# An antibody Fv against Peptidase Do

The target was Peptidase Do from an unclassified Candidatus Accumulibacter, possibly a single domain of it.

Target sequence: MQLEDDTGGQGGVRVLAVTAGSLAERSGLAAGDRLLEVGGRPAITAAAVISLVRAAAPGTWLPLRLRRGETTLEIVIRFPPE

Starting Fv: VH: QVQLQESGPGLVKPSETLSLTCTVSGGGSSISSGSWGWIRQPPGKGLEWIGSIYGAESIDYNPSLKSRVTISVDTSKNQFSLKMNSMTAADTAVYYCARLIFSLDLHPGGGSQGTLAYWGQGTLVTVSS VL: QSALTQPPSVSGAPGQRVAISCTGSSANIGDRYPVHWYQQLPRTAPKLLIYGNSFRFSGVPDRFSGSQSGTSASLVITGLQPEDEADYFCQSNDDSLDAMVFGTGTKVTVL

This is the structural model for those sequences.
Amino acid sequence: MQLEDDTGGQGGVRVLAVTAGSLAERSGLAAGDRLLEVGGRPAITAAAVISLVRAAAPGTWLPLRLRRGETTLEIVIRFPPE
Amino acid sequence: QVQLQESGPGLVKPSETLSLTCTVSGGGSSISSGSWGWIRQPPGKGLEWIGSIYGAESIDYNPSLKSRVTISVDTSKNQFSLKMNSMTAADTAVYYCARLIFSLDLHPGGGSQGTLAYWGQGTLVTVSS
Amino acid sequence: QSALTQPPSVSGAPGQRVAISCTGSSANIGDRYPVHWYQQLPRTAPKLLIYGNSFRFSGVPDRFSGSQSGTSASLVITGLQPEDEADYFCQSNDDSLDAMVFGTGTKVTVL
């Protein structure tokens, strides 16, 4: 998936694009989403989101809280085992 | 829309230190919420990544330049800076600052990387006696 | 030896299709890292065209498209126009160099 730091002062990290058939798409992420929390921590920068995702162990679940339009959604990334 | 502008001397003597500043403006942009890079291009040649700073916290340098490069941030002025020591004629180039966006692959063994979405106009730095 | 190799030049007449290759290795392109493409008009800064292999950046015409297969990538320009005469660079990361790396560059000439 493609990520951009907040440019408009709205907070969170913007999802610019999601590759078709990817784990991100299957986990329920979509272009235009704004990540608010990753693993219970605020999504302040794209670099911080990347660090939190890379710290997650294989075979574990990582909860996300995001905004899609005016709706707040919660989804889970299920990392495959190594 | 975010705008970036490089500033600094256009001429540096051999062995001296280059000091450049990138001023970020427009669109409510904050240095501390973004990620930024320095890139150079010798005249008529290709592009070389110098280093990047992520969210005003962590910094990565090109290992080929790391021993003489320092990137820093001034959040109060919404600026980030490049210092490069021991300049030689080989360092003559156009220097660009840029704002990053990121690719993140969630699959095991996948990578993450920065992409240079917004560029400054560039500033020519000549190293000459 | 560059980590990402491009042909030095390609040319086409107005309205034609040109393709620019970016050849890498398992240390960069493919399942490791996507490829990004930049256009540099004469005496200007590069601008982002394609990111994440195939996504067009904002304002980029749909006659520009990108693809990736194996350890190589391709930028295609259809309906070639005189203003497309520029240098084009691919970009990825390289695990061996521990760096962001750019391709050798391709000059597109419109005949």
């Amino acid at each position: 998936m493609q990520l951009e730091d907040d440019t408009g002062g709205q907070g969170g990290v913007r999802v610019l694009a999601v590759t078709a058939g990817s784990l991100a798409e299957r986990s329920g992420l979509a272009a235009g989403d704004r990540l608010l929390e990753v693993g219970g921590r605020p999504a302040i920068t794209a670099a911080a989101v990347i660090s939190l995702v890379r710290a997650a162990a294989p075979g574990t679940w990582l909860p996300l809280r995001l905004r899609r339009g005016e709706t707040t959604l919660e989804i889970v990334i299920r990392f495959p085992p190594e | 829309q975010v705008q970036l502008q490089e500033s600094g001397p256009g001429l540096v003597k051999p062995s001296e230190t280059l000091s450049l500043t990138c001023t970020v403006s427009g669109g409510g942009s904050s240095i501390s919420s973004g990620s930024w890079g320095w890139i150079r291009q010798p005249p008529g040649k290709g592009l070389e990544w110098i280093g990047s700073i992520y969210g005003a916290e962590s910094i990565d340098y090109n290992p080929s330049l790391k021993s003489r490069v320092t990137i820093s941030v001034d959040t109060s002025k919404n600026q980030f800076s490049l210092k490069m020591n021991s300049m030689t004629a080989a360092d003559t180039a156009v220097y660009y600052c840029a704002r990053l966006i990121f690719s993140l692959d969630l699959h095991p063994g996948g990578g993450s990387q920065g992409t240079l979405a917004y560029w400054g106009q560039g500033t020519l730095v000549t190293v000459s006696s | 030896q560059s980590a990402l190799t491009q042909p030095p030049s390609v040319s086409g007449a107005p309205g034609q299709r040109v393709a620019i290759s970016c050849t890498g290795s398992s240390a960069n392109i493919g399942d490791r890292y996507p490829v990004h493409w930049y256009q540099q008009l004469p005496r200007t800064a590069p601008k982002l065209l394609i990111y994440g292999n195939s996504f067009r950046f904002s304002g980029v015409p749909d006659r520009f498209s990108g693809s990736q297969s194996g350890t190589s990538a391709s930028l295609v320009i259809t309906g070639l126009q005189p203003e497309d005469e520029a240098d084009y660079f691919c970009q990825s990361n390289d695990d061996s160099l521990d760096a962001m790396v750019f391709g050798t560059g391709t000059k597109v000439t419109v005949l």

All structures and binding outcomes here are computational predictions, and none was measured. Residues are numbered sequentially along each chain, without an antibody numbering scheme.

The starting design sat on the target mainly through its long CDR-H3. Heavy-chain Phe102 and Leu104 formed backbone hydrogen bonds with target Leu3 and Met1, and with heavy-chain Leu106 they covered a hydrophobic surface including target Leu23, Ile50 and Val53. Heavy-chain Arg99 made a salt bridge with target Glu4, while light-chain Tyr51 and Phe55 rested against target Gln2. This design was the first baseline, and each round was built on and compared with the best design so far.

## Round 1: heavy-chain G55D and D60N

Together, G55D and D60N were predicted to diminish binding greatly. In CDR-H2, Gly55 had grazed target Thr45, and Asp55 only brushed target Ala47. Position 60 made no lasting contact in either form. Farther away, heavy-chain Asp105 lost its hydrogen bond to target Arg54, and Pro108 left target Pro80. The loops may have shifted, but neither change could be blamed alone.

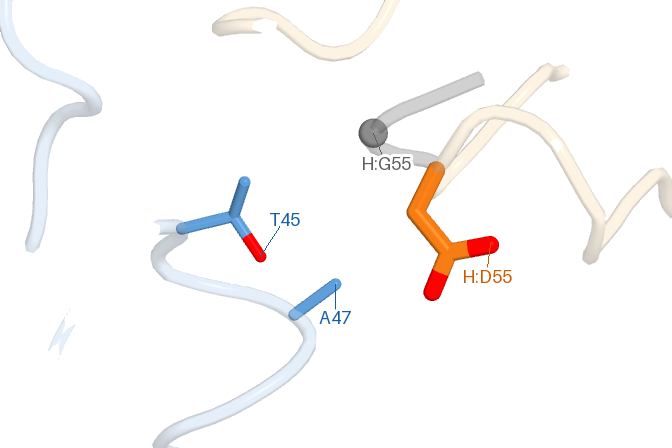
Heavy-chain G55D near target Thr45 and Ala47, with the old side chain gray, the new one orange and target residues blue. In every panel, a dashed line is a polar contact in that particular model; the description keeps to bonds found in a majority of the models.

## Round 2: heavy-chain L104G and Y118H

With L104G and Y118H, the modelled interface deteriorated sharply. The variant could not be placed reliably. Leu104 had nestled against target Leu3, Ile50 and Val53, whereas Tyr118 had only skimmed target Glu4. Losing the leucine's hydrophobic bulk was the likelier cause, though it was not tested separately.

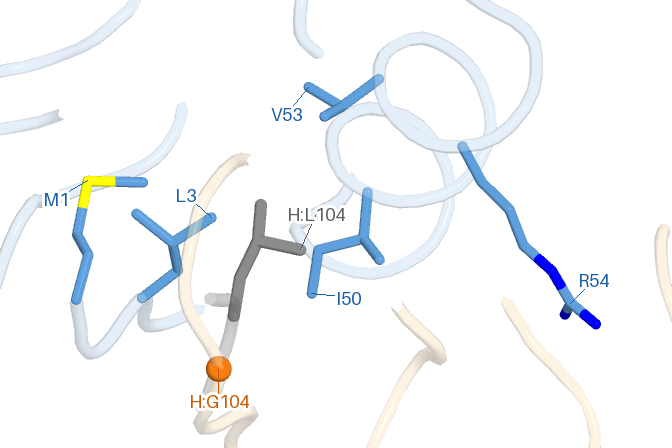
Heavy-chain L104G with target Met1, Leu3, Ile50, Val53 and Arg54.

## Round 3: heavy-chain P108Y

Predicted affinity was far lower after P108Y. Pro108 had lain against target Pro80, and the tyrosine variant found no dependable position. Proline restricts the backbone, so its replacement may have loosened CDR-H3 as well as crowding this contact.

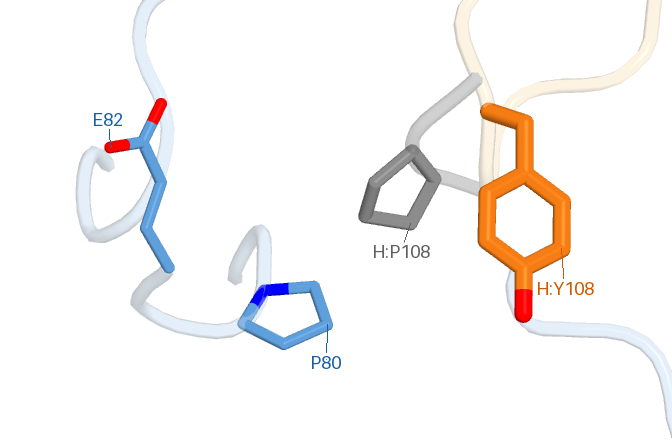
Heavy-chain P108Y beside target Pro80 and Glu82.

## Round 4: heavy-chain S103D and L104I

Pairing S103D with L104I was predicted to diminish binding severely. No trustworthy pose emerged. Ser103 had hydrogen-bonded to target Gln2, between the binder residues that paired with the target's first strand. An added charge, or isoleucine's branch close to the backbone, could have disturbed that pairing.

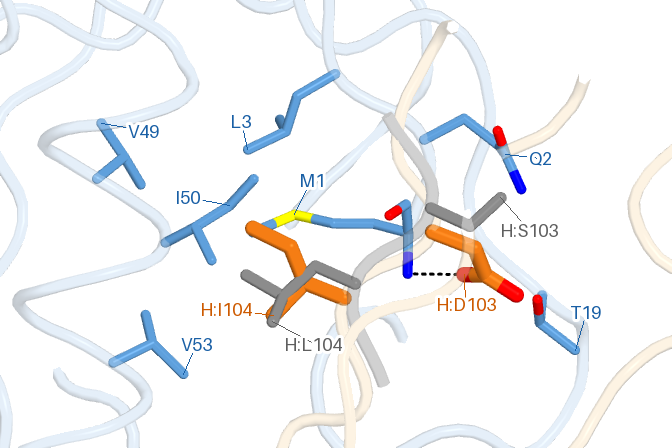
Heavy-chain S103D and L104I with target Met1, Gln2, Leu3, Ile50 and Val53.

## Round 5: heavy-chain L106G and Y118H

The modelled interface deteriorated greatly under L106G and Y118H. Leu106 had bridged target Leu23, Ala24, Val53 and Ile77, and the variant's placement was uncertain. Glycine presumably left this nonpolar patch unfilled, although a contribution from Y118H could not be excluded.

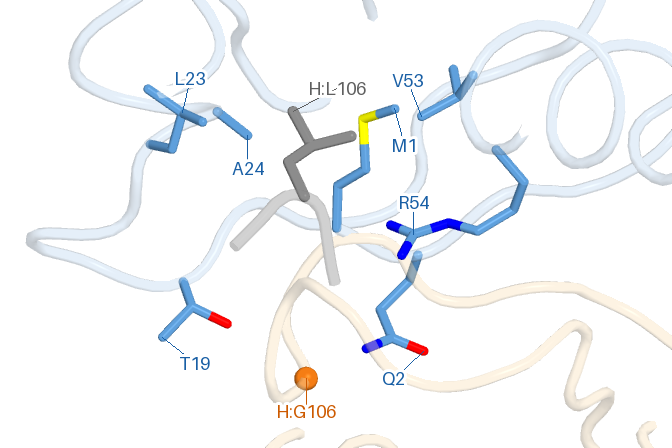
Heavy-chain L106G, laid onto the earlier design's pose, with target Leu23, Ala24 and Val53.

## Round 6: light-chain G52M

G52M gave a much lower predicted affinity. Gly52, in CDR-L2, had made only glancing contact with target Gln2, yet the methionine variant had no reliable pose. The position may have lacked room for a long side chain.

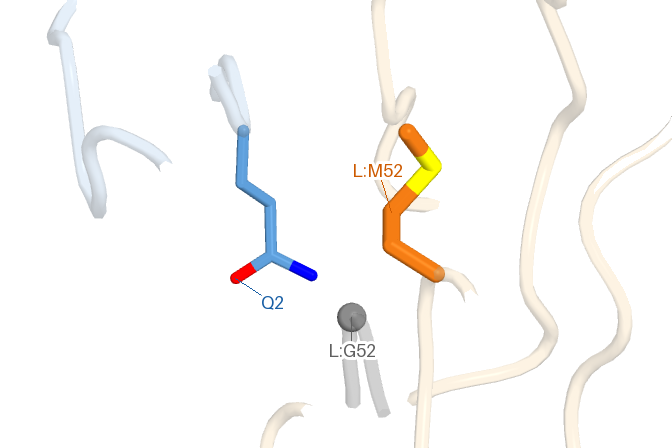
Light-chain G52M beside target Gln2.

## Round 7: heavy-chain G28L and G110K

Combining G28L and G110K was predicted to boost binding, and this variant became the baseline. In CDR-H1, Leu28 settled against target Thr7, which glycine had only grazed. Neighboring Ser29 gained hydrogen bonds to the backbone of target Thr7 and Gly9. Lys110 kept the bond that the Gly110 backbone had made to target Arg54. Leucine plausibly offered a nonpolar partner for the threonine's methyl group, but the gain belonged to the pair.

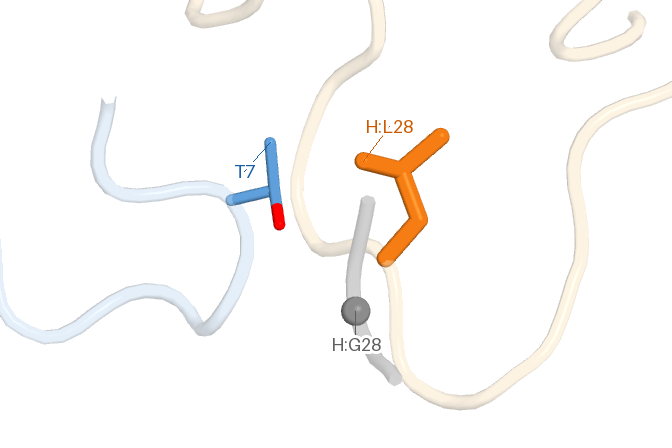
Heavy-chain G28L beside target Thr7.

## Round 8: light-chain G52R

G52R was predicted to diminish binding drastically. The light touch on target Gln2 gave way to an unresolved pose. Arginine and methionine differ in charge but are both long, which suggested a problem of space or a need for glycine's backbone freedom.

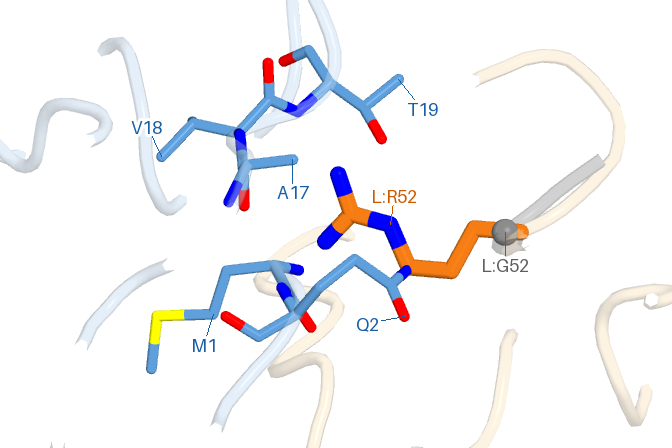
Light-chain G52R, laid onto the earlier design's pose, with target Gln2, Ala17, Val18 and Thr19.

## Round 9: heavy-chain L100V

After L100V, predicted affinity was far lower. Leu100 had scarcely met target Asp5, so its contacts did not explain why the variant could not be placed. Lying between heavy-chain Arg99 and Ile101, it may have supported the base of CDR-H3.

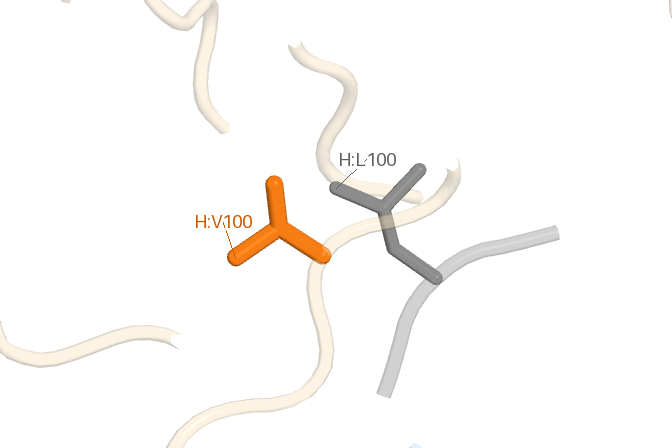
Heavy-chain L100V, with no target residue close enough to be drawn.

## Round 10: heavy-chain S29G

The modelled interface improved with S29G, which was carried into the baseline. Ser29 had hydrogen-bonded to the backbone of target Thr7 and Gly9, while Gly29 merely brushed Thr7. These losses did not explain the gain. A more flexible CDR-H1 may have let the rest of the Fv settle better.

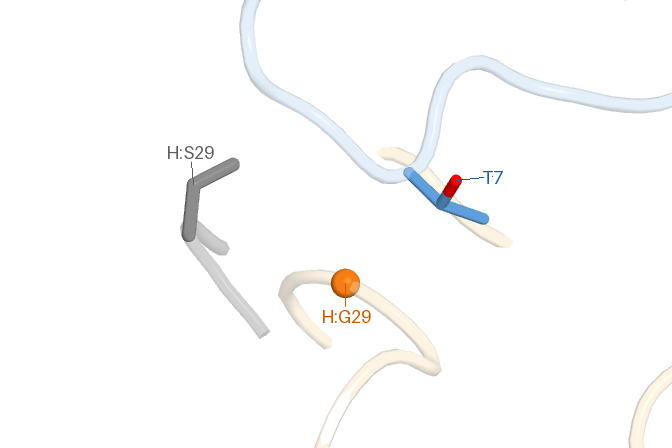
Heavy-chain S29G near target Thr7, with the old binder laid onto the new pose.

## Round 11: heavy-chain S33R and D105E

Predicted affinity was lower with S33R and D105E. Ser33 had skirted target Asp5, Asp6 and Thr45, and Arg33 hydrogen-bonded to the Asp6 backbone. Glu105 preserved the bond from the binder's backbone to target Arg54. However, heavy-chain Ser35 lost its hydrogen bonds to target Asp5, and Pro108 lost a contact with target Pro58. The new bond apparently did not repay these losses, whichever change caused them.

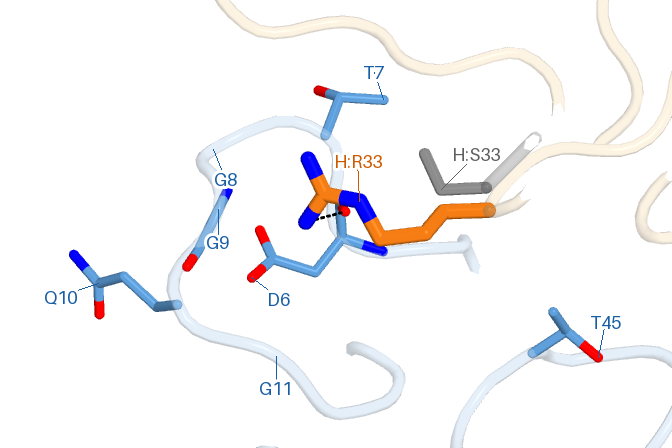
Heavy-chain S33R with target Asp6, Thr7, Gly8 and Thr45.

## Round 12: heavy-chain L106R

L106R caused the modelled interface to deteriorate sharply. Leucine's fit against target Leu23, Ala24, Val53 and Ile77 was replaced by no credible pose. Burying a charge there would be costly, and together with the glycine variant this pointed to a need for nonpolar bulk.

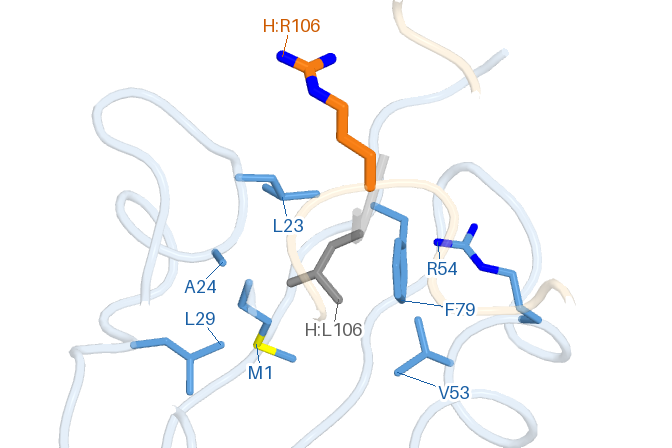
Heavy-chain L106R, laid onto the earlier design's pose, with target Leu23, Ala24, Leu29, Val53 and Phe79.

## Round 13: heavy-chain K110A

K110A was predicted to diminish binding. The backbone bond to target Arg54 survived, but heavy-chain Leu106 lost contact with target Val53, and Pro108 with target Pro58. Lysine therefore seemed to help indirectly, perhaps by positioning the loop.

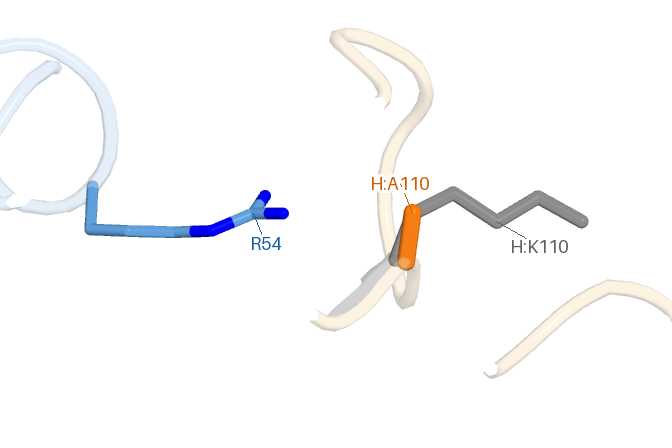
Heavy-chain K110A beside target Arg54.

## Round 14: heavy-chain S112L

With S112L, predicted affinity was much lower. Ser112 had rested on target Ile50, and the leucine variant could not be positioned with confidence. Leucine suits isoleucine chemically, so the likely obstacle was its size.

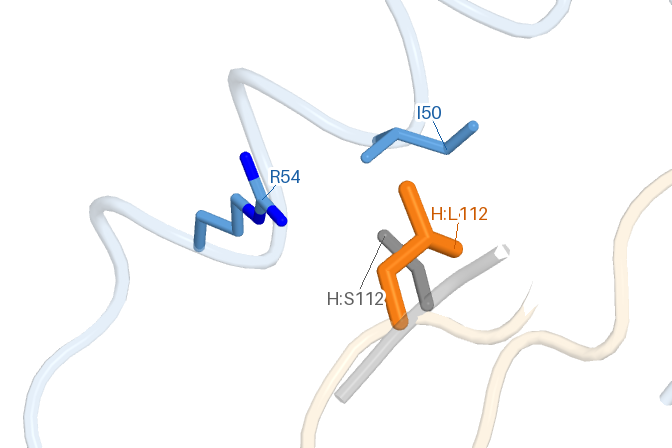
Heavy-chain S112L with target Ile50 and Arg54.

## Round 15: light-chain G52R

On the updated baseline, G52R was predicted to diminish binding greatly. As in round 8, glycine's slight contact with target Gln2 gave way to an uncertain pose. Adding heavy-chain S29G had not relieved the apparent constraint.

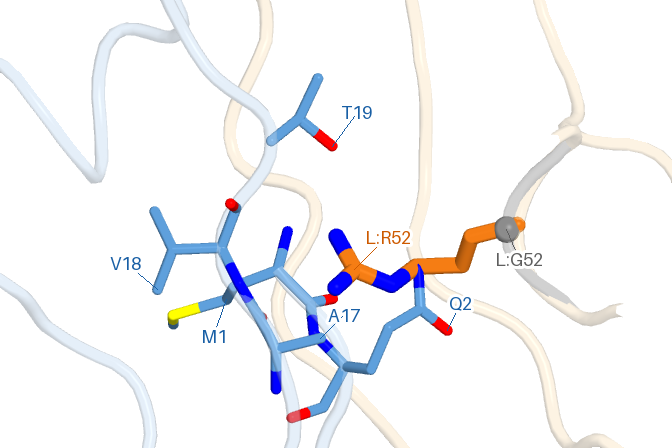
Light-chain G52R, laid onto the earlier design's pose, with target Met1, Gln2, Ala17 and Thr19.

## Round 16: heavy-chain G111P and S112L

The modelled interface deteriorated severely with G111P and S112L. Gly111 had grazed target Arg54 and Ser112 had contacted target Ile50, but the variant had no dependable placement. S112L alone had been enough for such a loss, so proline offered no rescue and its own effect remained unknown.

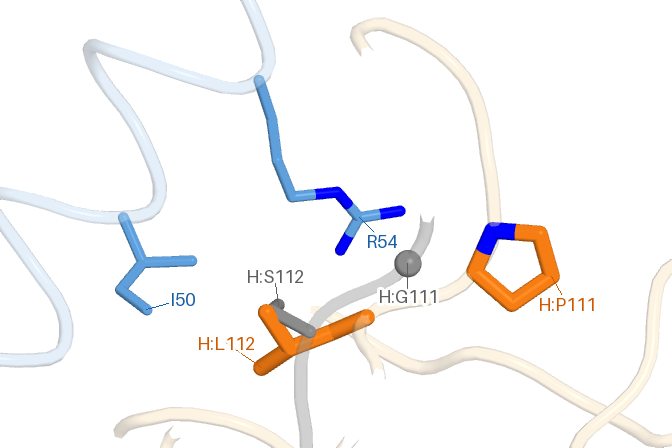
Heavy-chain G111P and S112L with target Ile50 and Arg54.

## The resulting design

The best design came from round 10 and carried heavy-chain G28L, S29G and G110K. Its predicted affinity was higher than that of the starting Fv, and its interface was modelled with confidence.

Final Fv: VH: QVQLQESGPGLVKPSETLSLTCTVSGGLGSISSGSWGWIRQPPGKGLEWIGSIYGAESIDYNPSLKSRVTISVDTSKNQFSLKMNSMTAADTAVYYCARLIFSLDLHPGKGSQGTLAYWGQGTLVTVSS VL: QSALTQPPSVSGAPGQRVAISCTGSSANIGDRYPVHWYQQLPRTAPKLLIYGNSFRFSGVPDRFSGSQSGTSASLVITGLQPEDEADYFCQSNDDSLDAMVFGTGTKVTVL

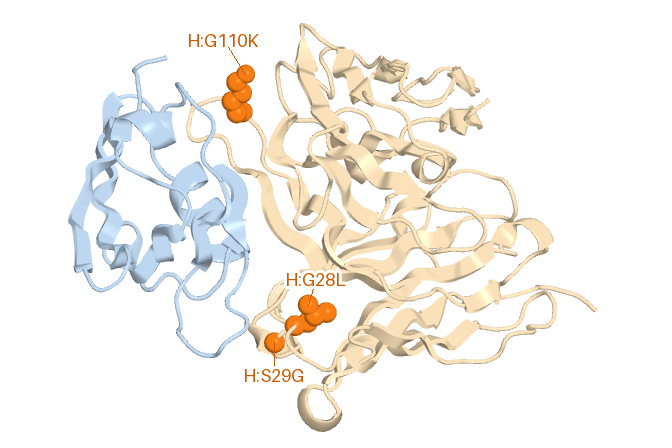
The whole final complex, with the target pale blue, the binder pale orange and side chains that differ from the start as orange spheres.

## What this target wants from a binder

The predictions favored a CDR-H3 that paired its backbone with target Met1 and Leu3 and covered the adjacent hydrophobic surface with heavy-chain Phe102, Leu104 and Leu106. Around this core, the best design kept heavy-chain Arg99 against target Glu4, Ser103 against target Gln2 and Ser35 against target Asp5. Light-chain Tyr51 and Phe55 supplied aromatic contacts to target Gln2.

In the heavy chain, the models preferred leucine to valine at 100, proline to tyrosine at 108 and lysine to alanine at 110. The gains came at the edge of the interface, from Leu28 together with Lys110, and then from Gly29.

The predictions disfavored a positive charge at heavy-chain 106 and added bulk at heavy-chain 112 or light-chain 52. Glycine at heavy-chain 104 or 106 also fared poorly, though each was tried only alongside Y118H.